# A nanobody against a DUF4926 domain

Let us begin with a tyrosine. It sat in a glutamate-rich loop of our target, a DUF4926 domain-containing protein, at a site that also took in several strands and a proline-bearing turn.

The target sequence: MQTKFKRGQKVKLLVNPDPEYIEYHEEVSDNPSEIKEIKKGSIGEINIILPNGQYHVEFHDKDGNAIAYVPMAEESLEAAE

The starting nanobody: QVQLVESVGGLVQPGDSLRLSCAASGPTSSIKSSAWFRQVPGKEREFVSHIFRTGYAVYADSVEGRFTISRDSAKRTVYLQMNTLAPEDTAAYYCAATLSHPRGILGESDYDSWGQGTLVTVSS

Co-folded model of the target and the binder:
Amino acid sequence: MQTKFKRGQKVKLLVNPDPEYIEYHEEVSDNPSEIKEIKKGSIGEINIILPNGQYHVEFHDKDGNAIAYVPMAEESLEAAE
Amino acid sequence: QVQLVESVGGLVQPGDSLRLSCAASGPTSSIKSSAWFRQVPGKEREFVSHIFRTGYAVYADSVEGRFTISRDSAKRTVYLQMNTLAPEDTAAYYCAATLSHPRGILGESDYDSWGQGTLVTVSS
Repeated sequence: MQTKFKRGQKVKLLVNPDPEYIEYHEEVSDNPSEIKEIKKGSIGEINIILPNGQYHVEFHDKDGNAIAYVPMAEESLEAAE
Repeated sequence: QVQLVESVGGLVQPGDSLRLSCAASGPTSSIKSSAWFRQVPGKEREFVSHIFRTGYAVYADSVEGRFTISRDSAKRTVYLQMNTLAPEDTAAYYCAATLSHPRGILGESDYDSWGQGTLVTVSS
């Protein structure tokens, strides 16, 4: 099945994500105040490709560690690189 | 090892509703997400729905708006509420669980535990 985005592709959020559905990595929750806010304009990369043009976008800290997975609809994303 | 057991399905008429349950036992804290699949004899197993630990749910196009996946964590049980059933919904229904975070295109190979299946027949 061909999809608009592929795993590993960098994407920018066109809308704020629903904070209820942000799935933080358990290790990251040790220092929640240090986590950069994930919002409109944030850049992440496609991690999971879901049915019906939906994705989980993975976000990383400055050291490259995964910090969160965010469900986003295809129309709420654009290619970033 | 995680074991999954579906409720007894049934024979229903078009337009009816039916709720399936999937009870988990064993080291259920290792479950990362849950799903339902279905299979018509002679065809490949088909994705129906998936629910993440956050409660975020996704559905196949053919069932969206009619089916609802939900979870009761206290009972370690996942449900599939099936409304407005039609003959094309006739299938064996399987619950499944992931024990690690899936990557790439979400597919059958990402699910580590499977139930035995339960038959739902919608009369034509």

Numbering runs sequentially along each chain, without an antibody scheme. Every structure and effect here was predicted by a model and, however plausible, remains untested.

That tyrosine was the target's Tyr21, and the nanobody met it with CDR2, while CDR3 lay along the target's Asn47 to Ile49. Each candidate was compared with the template, the best design up to that point.

## CDR2 and the surface around Tyr21

We started with Tyr56→Leu/Pro102→Tyr, and the predicted effect was negative. In the template, CDR2's Tyr56 rested against the target's Tyr21 and Pro71 and hydrogen-bonded to its Gln54, while CDR3's Pro102 touched the target's Ile48. The candidate could not be placed confidently, perhaps because leucine offered neither ring nor hydroxyl.

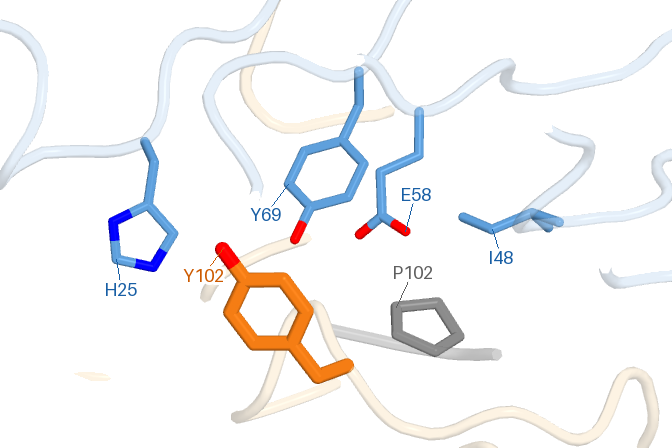
Pro102→Tyr, overlaid on the template's pose near the target's Ile48 and Tyr69, with the old side chain gray, the new one orange and target residues blue. The close-ups each come from a single predicted structure, whose polar contacts are dashed; the text follows the consensus of the predictions, so the two can differ.

Thr54→Ala/Tyr56→Ile had a strongly negative predicted effect. The binder's Thr54 had leaned on the target's Tyr21 and Glu23, so both edits altered the contact with that loop. No reliable pose emerged, and the blame could not be divided.

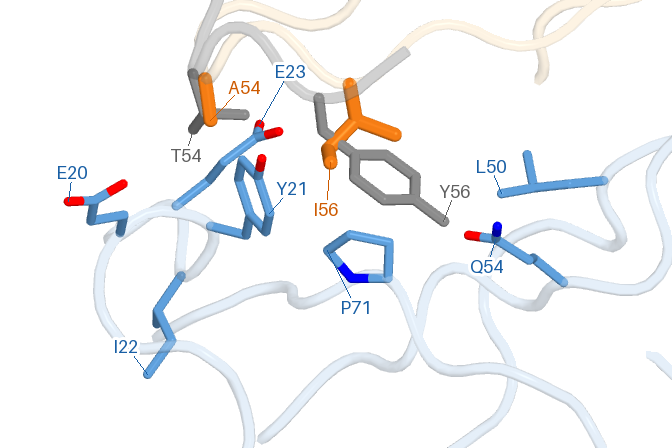
Thr54→Ala and Tyr56→Ile beside the target's Tyr21, Glu23 and Pro71.

For Phe52→Met/Tyr56→Lys/Gly104→Val, the prediction was sharply negative. The binder's Phe52 had covered the target's Leu50 and His56, and Gly104 had paired backbone to backbone with the target's Asn47 and Ile49. Exchanging two flat rings for flexible chains, while restricting a glycine, may explain why the placement became uncertain.

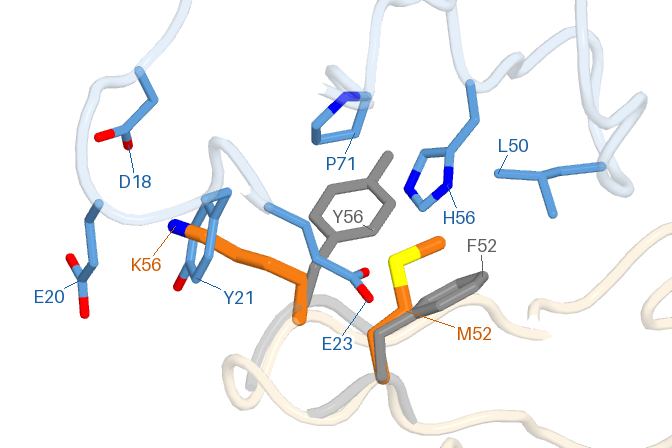
Phe52→Met and Tyr56→Lys, overlaid on the template's pose by the target's Tyr21, Leu50 and His56.

Next came Thr54→Asn/Tyr56→Phe/Val58→Tyr, with a large negative predicted effect. Phenylalanine kept the ring but lacked the hydroxyl for a bond to the target's Gln54. The binder's Val58, which had only grazed the target's Leu50 and Gln54, also grew considerably. Without a dependable pose, these remained possible causes, as did the asparagine.

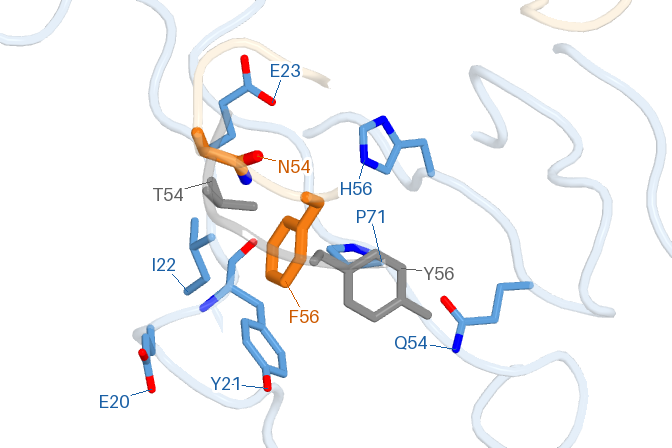
Thr54→Asn and Tyr56→Phe near the target's Tyr21, Glu23 and Gln54.

The predicted effect of Thr54→Glu/Thr98→Ser/Ser109→Gly was also strongly negative, and the binding position was left unresolved. Neither CDR3 residue had touched the target consistently. Suspicion therefore fell on the new glutamate, which the target's Glu20 and Glu23 could have repelled, although CDR3 might also have changed shape.

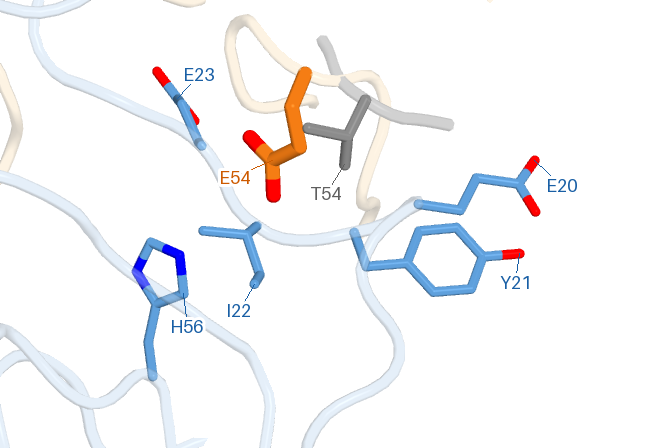
Thr54→Glu next to the target's Glu20, Tyr21 and Glu23.

With Tyr56→Arg/Arg103→Lys, we saw a markedly negative predicted effect. The binder's Arg103 had pressed against the target's Arg7, and lysine retained that like charge. Arginine at binder position 56 was plausibly a poor substitute for a ring against the target's Tyr21 and Pro71, but there was no trustworthy pose to inspect.

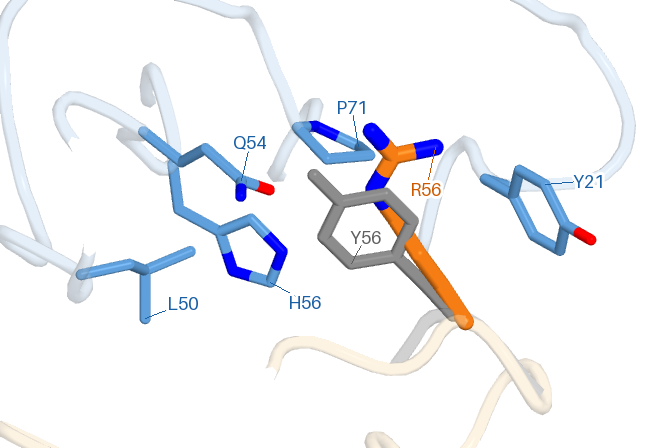
Tyr56→Arg, overlaid on the template's pose near the target's Tyr21, Gln54 and Pro71.

## The strand leading to Pro51

Phe52→Ile/Val58→Trp came out heavily negative in the prediction. Both binder positions had faced the target's Leu50, one closely and one lightly. The edits moved aromatic bulk from the first to the second, and the lack of a confident pose suggested that hydrophobicity alone was not enough.

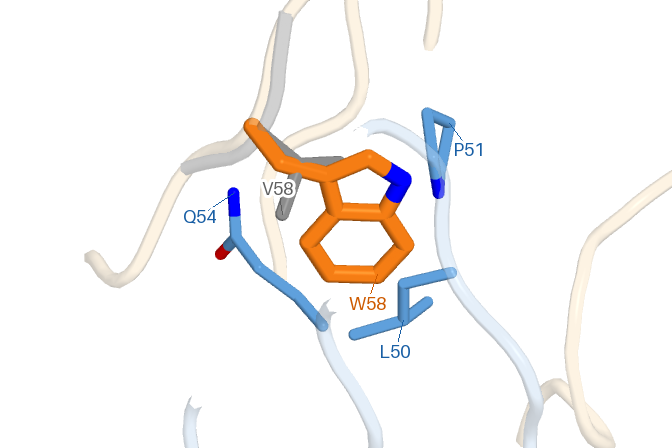
Val58→Trp, overlaid on the template's pose by the target's Leu50, Pro51 and Gln54.

Then we had Phe52→Tyr/Pro102→Val/Gly104→Gln, whose predicted effect was very negative. This added a hydroxyl near the target's Leu50 and His56 and replaced the proline and glycine lying along its Asn47 to Ile49. Those two residues strongly influence backbone shape, so CDR3 may have stopped fitting; no clear pose was found.

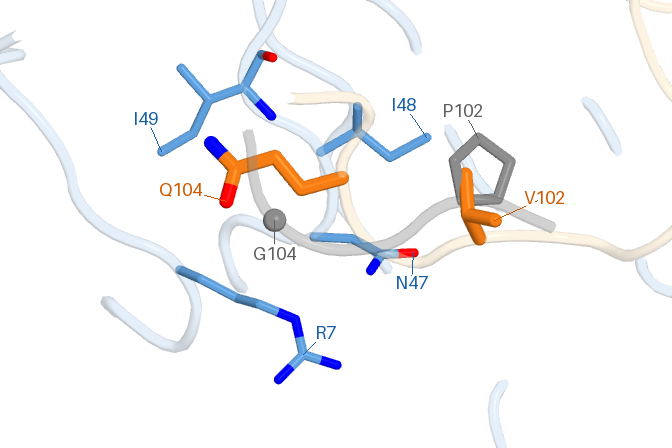
Pro102→Val and Gly104→Gln, overlaid on the template's pose along the target's Asn47, Ile48 and Ile49.

Thr54→Ala/Glu108→Pro had a strongly positive predicted effect and became the template. The binder's Ala54 still touched the target's Tyr21 and Glu23, and its backbone now hydrogen-bonded to Glu23, as did that of neighbouring Arg53. In CDR3, Ile105 gained contact with the target's Leu50, and Leu106 with Pro51. In exchange, the binder's Phe47 left Pro51, Arg103 stopped leaning on the target's Arg7, and Gly104 lost its bond to the target's Asn47.

The smaller alanine may have let CDR2 approach more closely. Binder position 108 made no lasting contact before or after, but proline could have stiffened CDR3, so neither edit earned sole credit. Notice that this same alanine had fared badly alongside Tyr56→Ile, which hinted that losing the tyrosine had been costly.

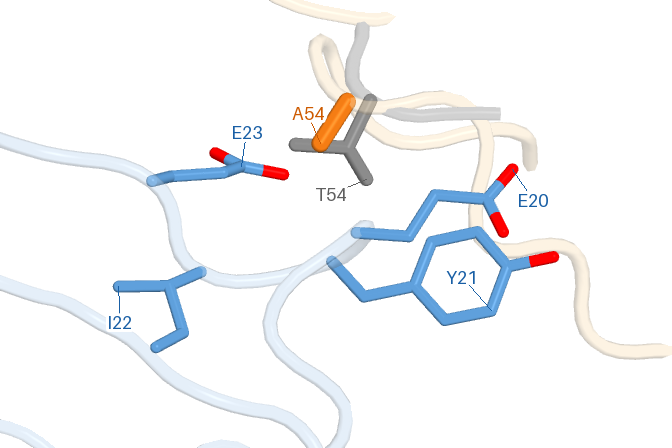
Thr54→Ala against the target's Glu20, Tyr21, Ile22 and Glu23.

On this template, Arg53→Lys/Tyr56→Phe/Val58→Gln gave a large negative predicted effect. The binder's Arg53 had bonded to the target's Glu23 and the backbone of Tyr24, while Val58 now rested on the target's Leu50 and Pro51. A polar glutamine on that nonpolar patch, the missing hydroxyl or the lost guanidinium could each explain the uncertain placement.

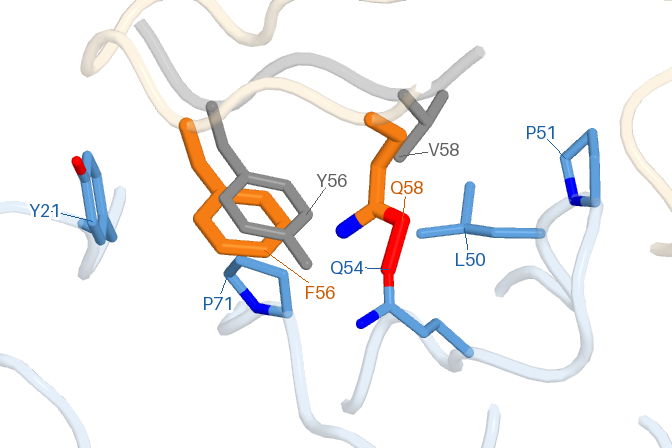
Tyr56→Phe and Val58→Gln near the target's Tyr21, Leu50, Pro51 and Gln54.

Phe52→Leu/Pro102→Leu was predicted to be deeply negative. The binder's Phe52 had spanned the target's Ile48, Leu50 and His56, and Pro102 had touched Ile48 while its backbone bonded to the target's Asn47. Leucine supplied neither a broad ring nor a constrained backbone, which may be why no pose was convincing.

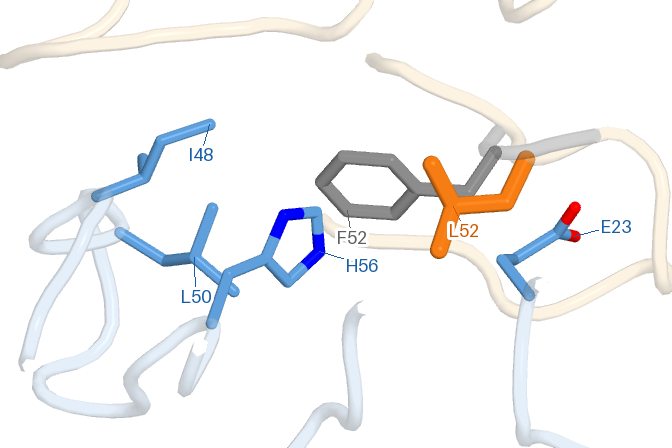
Phe52→Leu facing the target's Ile48, Leu50 and His56.

## The acidic loop and Tyr69

For Gly55→Ala/His101→Val, the predicted effect was strongly negative, with no secure placement. The binder's Gly55 had just brushed the target's Tyr21, and His101 had rested on its Tyr69. Valine may have been too short for that contact, or alanine may have strained the CDR2 turn.

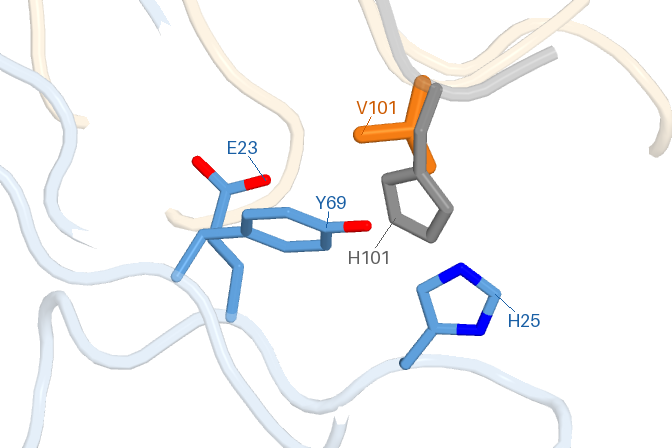
His101→Val near the target's Glu23, His25 and Tyr69.

Ala54→Tyr/Gly107→Glu/Pro108→Glu likewise produced a severely negative predicted effect. It put a large ring where alanine had sat close to the target's Tyr21 and Glu23, and added charge at two CDR3 positions without steady contacts. Crowding or altered loop shape could account for the unresolved pose.

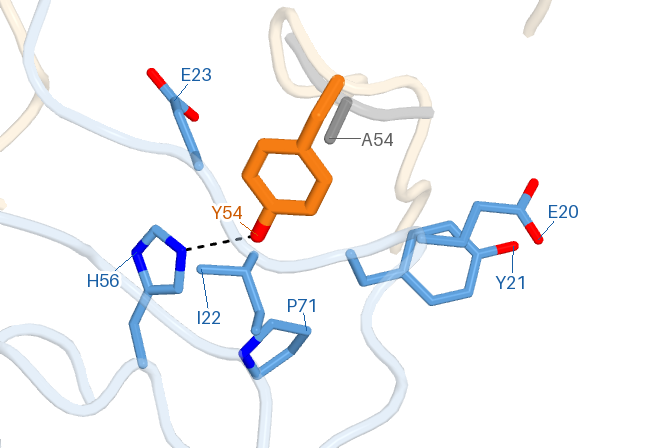
Ala54→Tyr among the target's Glu20, Tyr21, Glu23 and Pro71.

With Ser29→Phe/His101→Tyr/Leu106→Asp, the predicted effect was positive, and all three edits entered the template. The binder's Tyr101 kept the contact with the target's Tyr69, extended it to Glu23 and His25, and hydrogen-bonded to the backbone of Glu26. Phe29 in CDR1 only skimmed Glu26, which serine had not steadily reached, and Asp106 touched the target's Pro51 as leucine had.

Elsewhere, the binder's Arg53 settled against Glu23 and formed a salt bridge with Glu26, and Tyr56 gained a bond to the target's Asn52. The binder's Glu64 lost its bond to that asparagine, and Arg53 and Ala54 lost their backbone bonds to Glu23. The tyrosine's longer reach was the most visible explanation for the gain, though it was never tested alone.

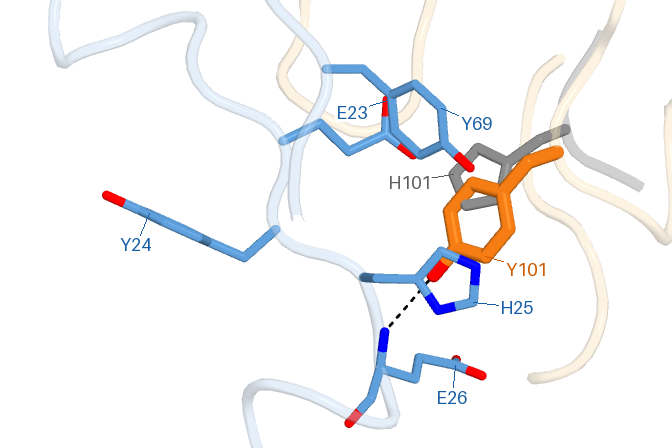
His101→Tyr beside the target's Glu23, His25, Glu26 and Tyr69.

## Around Leu50 and Asn52

Phe52→Tyr/Tyr59→Pro/Pro102→Ala had a substantially negative predicted effect. The binder's Phe52 had again covered the target's Ile48, Leu50 and His56, and Pro102 had bonded through its backbone to the target's Asn47. Tyr59 had no persistent contact, but proline there could have distorted the binder's strand. The pose was too uncertain to separate these changes.

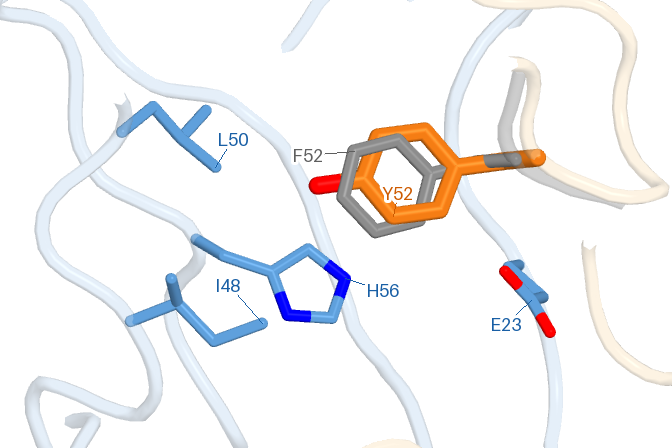
Phe52→Tyr, overlaid on the template's pose by the target's Ile48, Leu50 and His56.

The prediction for Tyr56→Met/Ile105→Asp was strongly negative and offered no reliable pose. Methionine could not reproduce the tyrosine's bonds to the target's Asn52 and Gln54. Aspartate brought a charge where the binder's Ile105 had lain against the target's Leu50 and Pro51, probably a poor match for those nonpolar side chains.

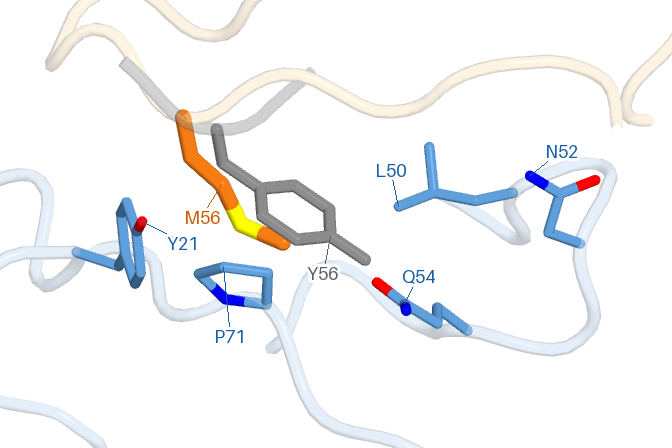
Tyr56→Met near the target's Tyr21, Asn52, Gln54 and Pro71.

## The whole interface

The best design carried Ser29→Phe/Thr54→Ala/His101→Tyr/Leu106→Asp/Glu108→Pro. Its predicted advantage over the start was large, and its interface was modelled with confidence.

Its sequence: QVQLVESVGGLVQPGDSLRLSCAASGPTFSIKSSAWFRQVPGKEREFVSHIFRAGYAVYADSVEGRFTISRDSAKRTVYLQMNTLAPEDTAAYYCAATLSYPRGIDGPSDYDSWGQGTLVTVSS

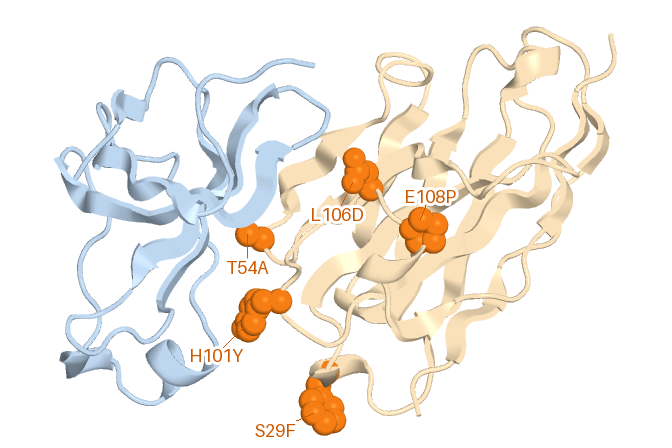
The final complex, with the target pale blue, the binder pale orange and side chains that differ from the start shown as orange spheres.

So what did this target want? Since edits always came in groups, the preferences at single positions remained inferences. The predictions favored an aromatic core in CDR2: Phe52 over the target's Ile48, Leu50 and His56, and Tyr56 against its Tyr21 and Pro71, with hydrogen bonds to its Asn52 and Gln54. Every candidate that replaced either ring fared worse.

At the acidic loop, they favored a small residue at binder position 54, a tyrosine at 101 reaching from the target's Tyr69 to Glu26, and positive charges from the binder's Lys32 and Arg53 paired with Glu26. Around the target's Pro51, they favored nonpolar contacts from the binder's Val58, Ile105 and framework Phe47, although aspartate was tolerated at binder position 106. In CDR3, they favored keeping Pro102 and Gly104, with Pro108 as a possible stiffener and Arg103 bonding to the target's Asn47 and Glu58.

What they disfavored were candidates with bulk or negative charge at binder position 54, large or polar replacements for Val58, a charge at 105, or even conservative substitutes for the two CDR2 rings.